User: The target is single-stranded DNA-binding protein from Pseudomonadota.

Target sequence: MQFVRLGEFFAAARITGPTHNLLQIRLGGPLDGFPICERLAGTGECRHKPLNEDQLVQHVLRGVAEANQHLGSAYVVSHIRYVENDTPPEKAYGFMAMRIVEHYHNGGAFESGLSTEQDG

Starting minibinder: GEEFTKAEANSMIQRNSIFILFKFQANPGKYGLSDKQKSKVKRKLLRLIRKARKGKLSPKRLSKALAIVKKFGKDLPEVIKELADSDDD

All structures and effects on binding discussed here are computed predictions, not laboratory measurements.

What does the binder change L46K do to binding?

Expert: It is predicted to weaken binding sharply. In the starting design, our template, L46 on helix 2 rests against the target's I15 and H20. With lysine, no reliable bound arrangement emerges, perhaps because a charge is costly to bury against isoleucine.

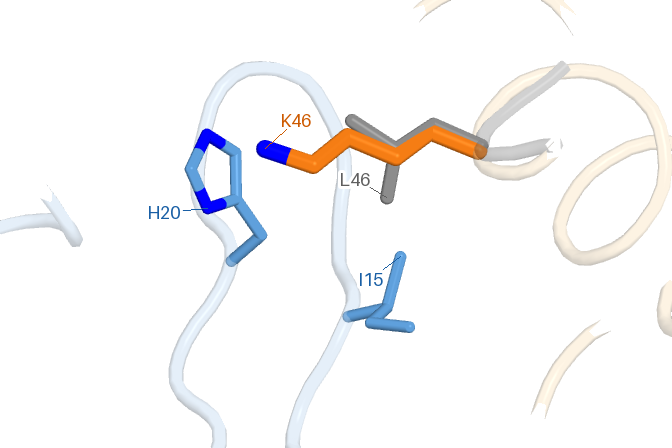
L46K overlaid on the template's pose near target I15 and H20, with the old side chain gray, the new one orange and target residues blue. Dashes in these pictures mark polar contacts in a single prediction; only those that persist from model to model count as bonds in the text.

User: Assume P28L/L46M is introduced. Is binding predicted to drop?

Expert: Yes, a steep drop is predicted. The template's loop residue P28 touches target T43, and its L46 meets target I15 and H20, but this design cannot be placed with confidence. Either losing proline's rigidity or making position 46 more flexible could be responsible.

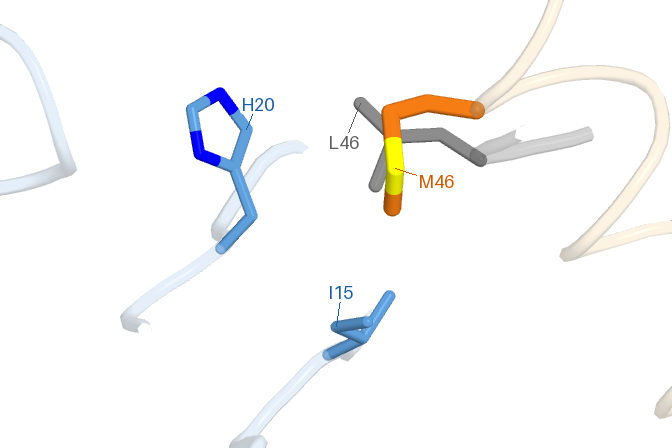
L46M overlaid on the template's pose, beside target I15 and H20.

User: If we introduce N16L/Q25V, should we expect the binder to improve?

Expert: No, expect no meaningful difference, so the template stays. On helix 1, position 16 trades packing and a backbone hydrogen bond with target L114 for contact with target G113. V25 keeps glutamine's contacts with target L22 and V83, though both this position and binder K42 lose their hydrogen bonds to target T43.

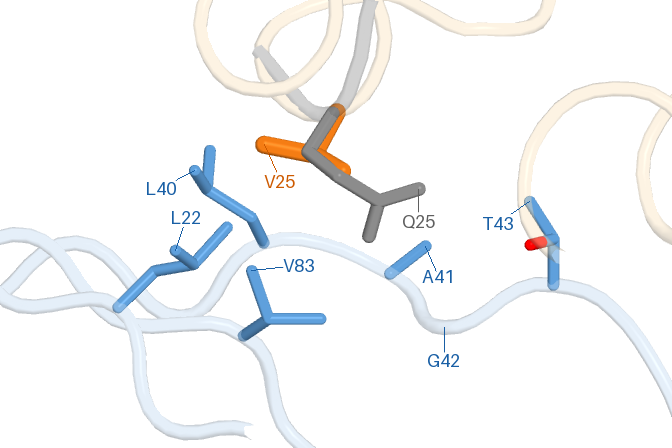
Q25V among target L22, T43 and V83.

User: Compared with the template, does R53Y improve binding?

Expert: No, predicted binding declines greatly. R53 on helix 2 hydrogen-bonds to the backbone of target I15, whereas tyrosine only grazes target Q2. Binder R50 also loses its bond to the backbone of target T19. Arginine's long, flexible donor group probably helps secure this end of the helix.

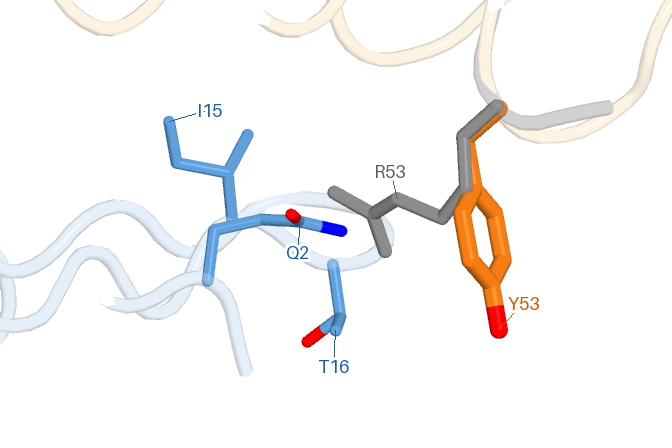
R53Y with target Q2, I15 and T16.

User: Which direction does binding move with Q25W?

Expert: Far downward, by prediction. Binder Q25 fits against target L22 and V83 and hydrogen-bonds to target T43. Tryptophan yields no dependable complex, suggesting that its rings are too large for a space that accepts valine.

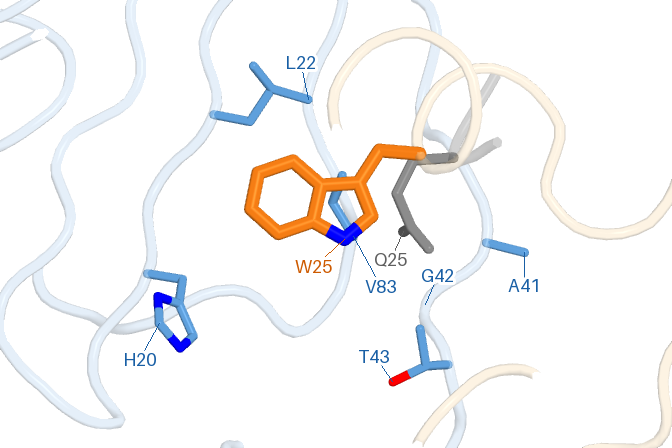
Q25W with target H20, L22, T43 and V83.

User: Should Q25E be considered a downgrade from the template?

Expert: No, it is predicted to be a lateral move, and is not kept. Glutamate retains target V83 and hydrogen-bonds to both the side chain and backbone of target T43. However, its charge sits near target D86, which loses its salt bridge to binder K42. These effects may cancel.

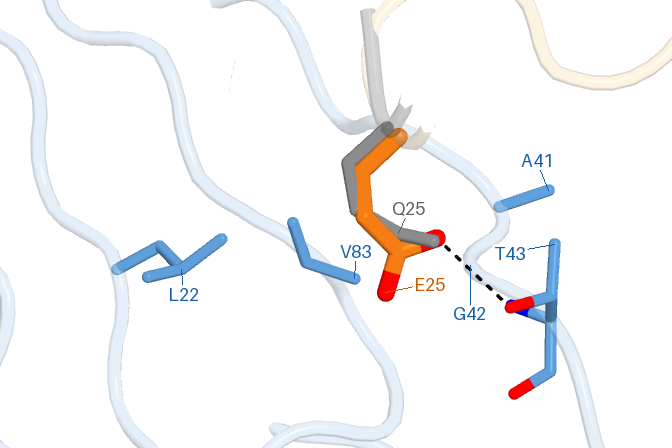
Q25E beside target L22, T43 and V83.

User: What does F24H/I49R do to binding?

Expert: It severely weakens predicted binding. In the template, F24 on helix 1 only brushes target T43, while I49 on helix 2 leans on target I15. The new design's placement is uncertain. A charge at that hydrophobic contact is a plausible cause, though neither change is tested alone.

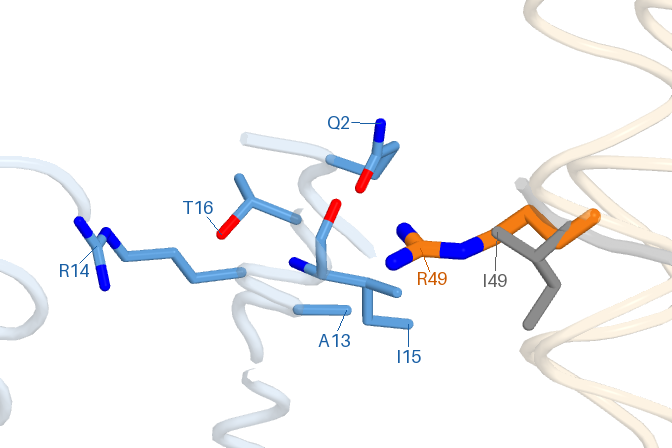
I49R superimposed on the template's pose, near target A13, R14 and I15.

User: Suppose F72Q is introduced. Is binding predicted to drop?

Expert: No, it is predicted to rise, and this design becomes the template. F72 on helix 3 hardly reaches target L114, whereas glutamine hydrogen-bonds to the backbone of target G113. An amide seems to suit this loop, even though binder N16 stops packing against target L114 and binder S39 loses its bond to target G44.

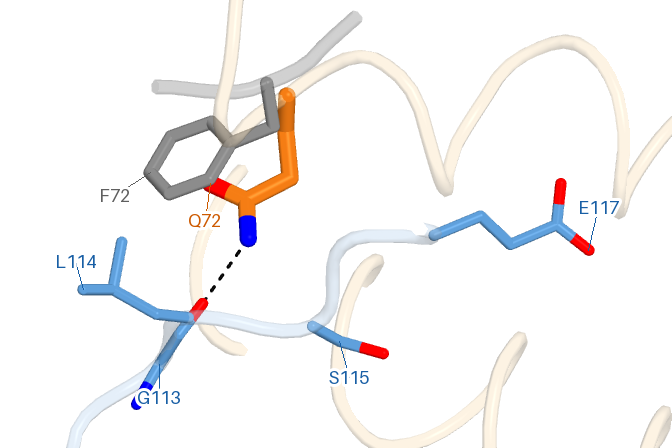
F72Q beside target G113, L114 and S115.

User: With Q25Y/L46F, should we expect an improvement?

Expert: No, expect a large decline. Aromatic rings replace binder Q25, by target L22 and V83, and binder L46, by target I15 and H20, and no convincing binding mode remains. Crowding at either site could explain it.

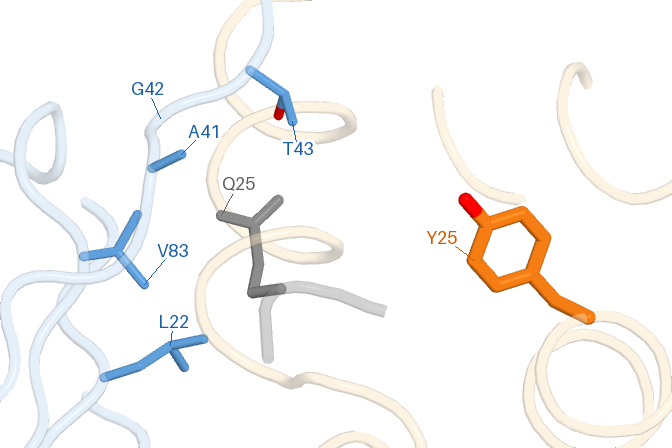
Q25Y overlaid on the template's pose, among target L22, T43 and V83.

User: Does Q14F/F24L bind better than the template?

Expert: No, modelled binding is much poorer. On helix 1, Q14 hydrogen-bonds to target Q2, which phenylalanine cannot do, and position 24 loses its faint touch on target T43. Binder N16 regains contact with target L114, but the missing polar bond may matter more.

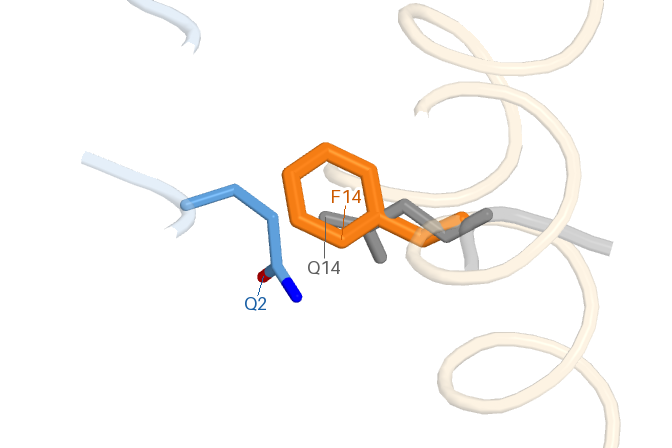
Q14F next to target Q2.

User: Which way does binding move with K70H?

Expert: Downward, in the prediction. K70 on helix 3 has no consistent target contact, and histidine just skims target L114. Binder N16 and I18 actually gain contacts with target L114 and A13, respectively, so the contacts do not explain the decline.

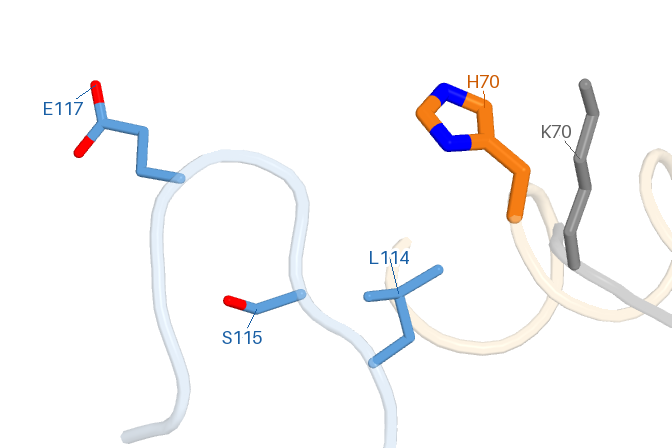
K70H near target L114, S115 and E117.

User: Is R15H/F22W a downgrade from the template?

Expert: Yes, a major predicted downgrade. On helix 1, R15 lies against target E111, and F22 nestles among target V4, L6, A11, A12, A13, L22 and Q24. The design has no trustworthy bound structure. Tryptophan may overfill that pocket, although R15H could contribute.

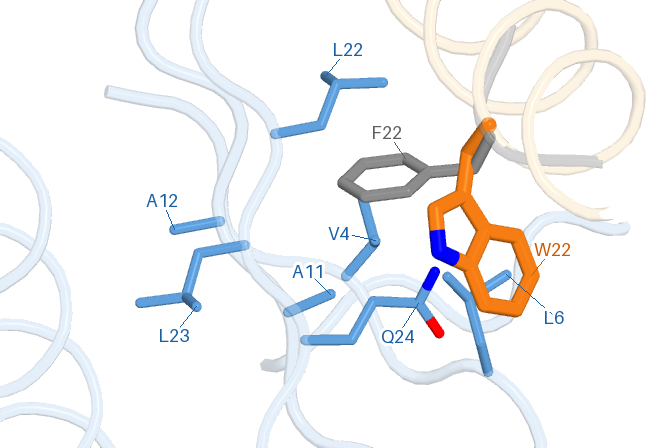
F22W superimposed on the template's pose, among target V4, L6, A11 and L22.

User: What does F22L do to binding?

Expert: It is predicted to weaken binding drastically, leaving the binder's position unresolved. Leucine is still hydrophobic, but probably cannot fill the broad pocket that phenylalanine occupies on the target's strands.

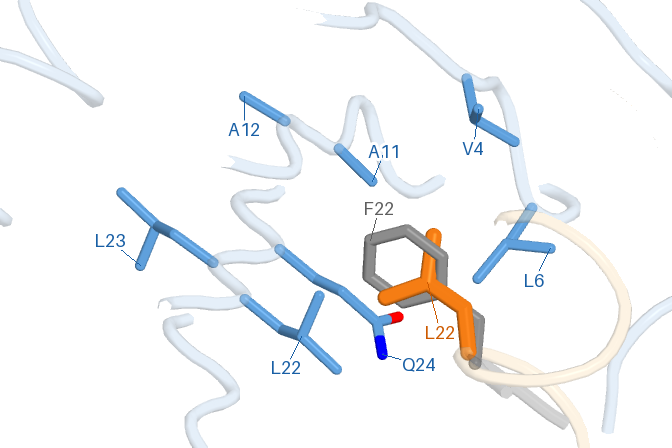
F22L among target V4, L6, A11 and L22.

User: Assume F22L/S39Q is introduced. Is binding predicted to fall?

Expert: Yes, a heavy fall is predicted, again without a reliable complex. S39 on helix 2 has only marginal contact with target G44 in the template, and the longer glutamine apparently cannot make up for losing the binder's F22 ring.

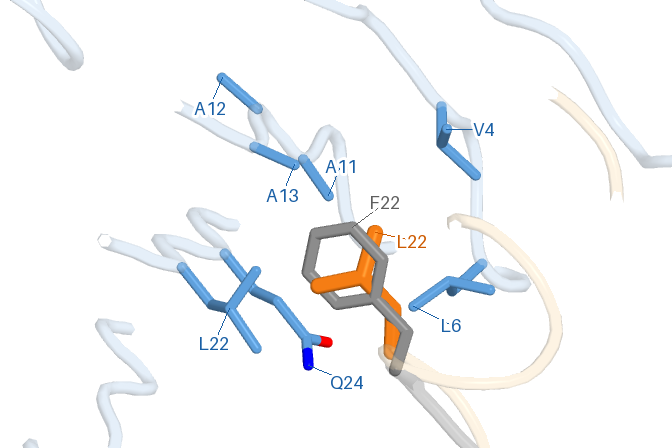
F22L with target V4, L6, A13 and L22.

User: If we introduce F19L, should we expect the binder to improve?

Expert: Yes, improvement is expected, and F19L joins F72Q in the template. On helix 1, leucine keeps target V4, S112 and G113 while giving up target L6 and E111. Binder K23 now reaches target L6, and binder I18 reaches target A13, so the smaller side chain may let the helix settle better.

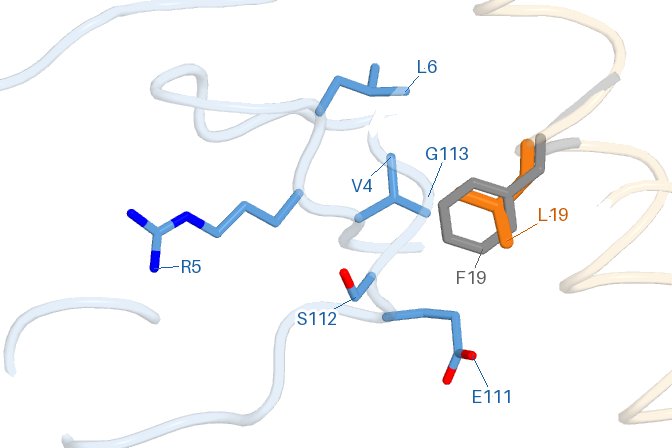
F19L near target V4, L6, S112 and G113.

User: Against that template, does Q14T/R15Q improve binding?

Expert: No, predicted binding declines steeply. Binder position 14 loses its hydrogen bond to target Q2, and position 15 exchanges a salt bridge with target E111 for a glancing touch. Threonine is probably too short and glutamine lacks the charge, but their effects cannot be separated.

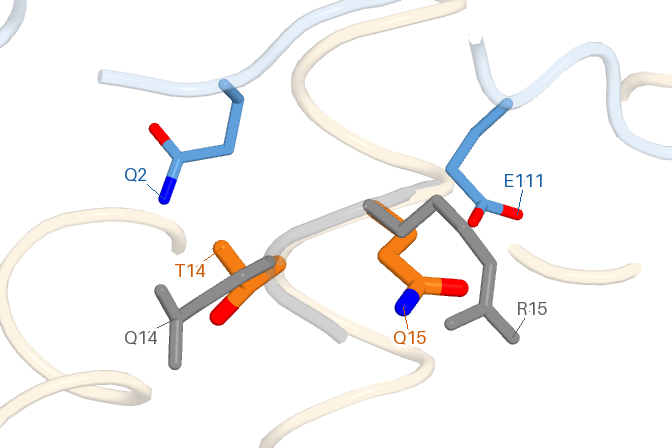
Q14T/R15Q with target Q2 and E111.

User: Which direction does binding take with R15L/Q25R?

Expert: Sharply downward, by prediction, with no clear docking position. Leucine cannot replace binder R15's salt bridge to target E111, and arginine may be too long for binder Q25's place by target L22, T43 and V83. Either could be the cause.

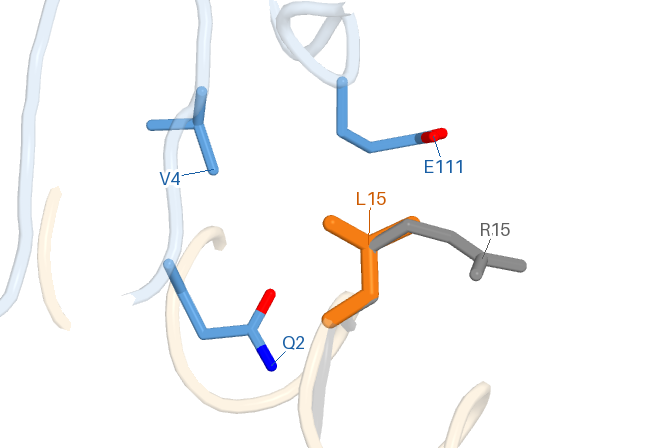
R15L overlaid on the template's pose, near target Q2, V4 and E111.

User: Should L19I/R50V be considered a downgrade?

Expert: No, it is a predicted upgrade, and both changes are kept. Binder I19 holds target V4 and G113 but leaves S112. On helix 2, R50 rests on target I15, while valine only grazes target I15 and G17. Binder Q14 and K23 also lose their contacts with target Q2 and L6, so the contacts leave the gain unexplained, and neither change can be credited alone.

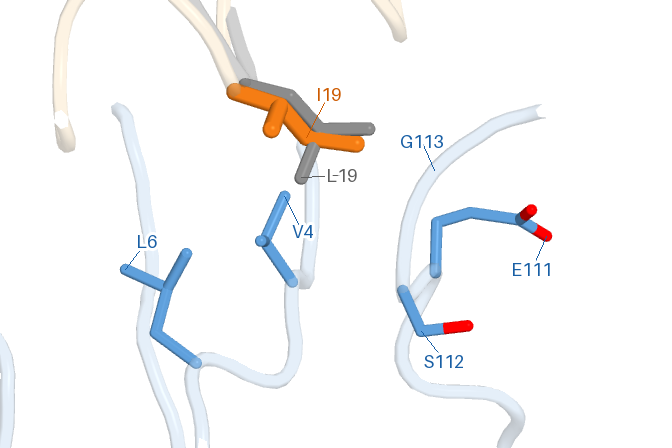
L19I beside target V4, S112 and G113.

User: Which design is best overall, and what does this target want from a binder?

Expert: The best carries F19I/R50V/F72Q relative to the start. It is predicted to bind far better than the starting design, with a confidently modelled interface.

Final sequence: GEEFTKAEANSMIQRNSIIILFKFQANPGKYGLSDKQKSKVKRKLLRLIVKARKGKLSPKRLSKALAIVKKQGKDLPEVIKELADSDDD

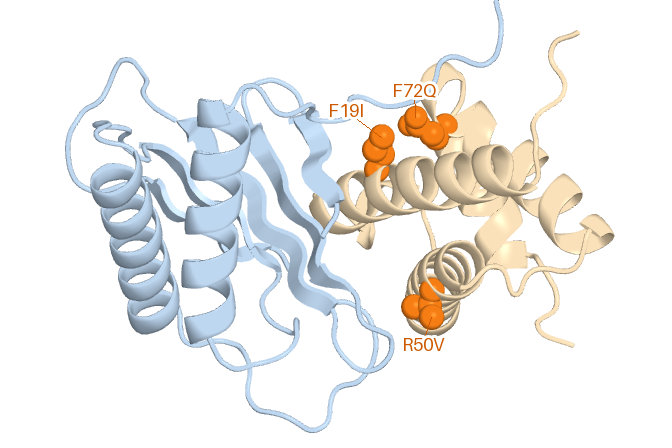
The whole final complex, with the target pale blue, the binder pale orange and the side chains of F19I/R50V/F72Q as orange spheres.

The predictions favor a hydrophobic center built on binder F22, whose ring fills the pocket around target V4, L6 and L22. Beside it, binder position 19 does better with a smaller aliphatic side chain, leucine or, alongside R50V, isoleucine. Binder L46 and I49 cover target I15, and every design replacing either fares much worse. Binder position 25 accepts modest side chains such as glutamine, glutamate or valine.

Around that center, the predictions favor polar links: binder R15 to target E111, binder K42 to target T43 and N85, and binder R53 to the backbone of target I15. Glutamine is preferred over phenylalanine at binder position 72 and seems worth keeping at 14, although neither hydrogen bond persists in the final model.

In the binder, the predictions argue against shrinking F22 to leucine, or placing lysine at 46, bulky residues at 25, tyrosine at 53 or histidine at 70. Replacing R15, enlarging F22 and putting a charge at 49 also look unfavorable, though that evidence comes only from paired changes.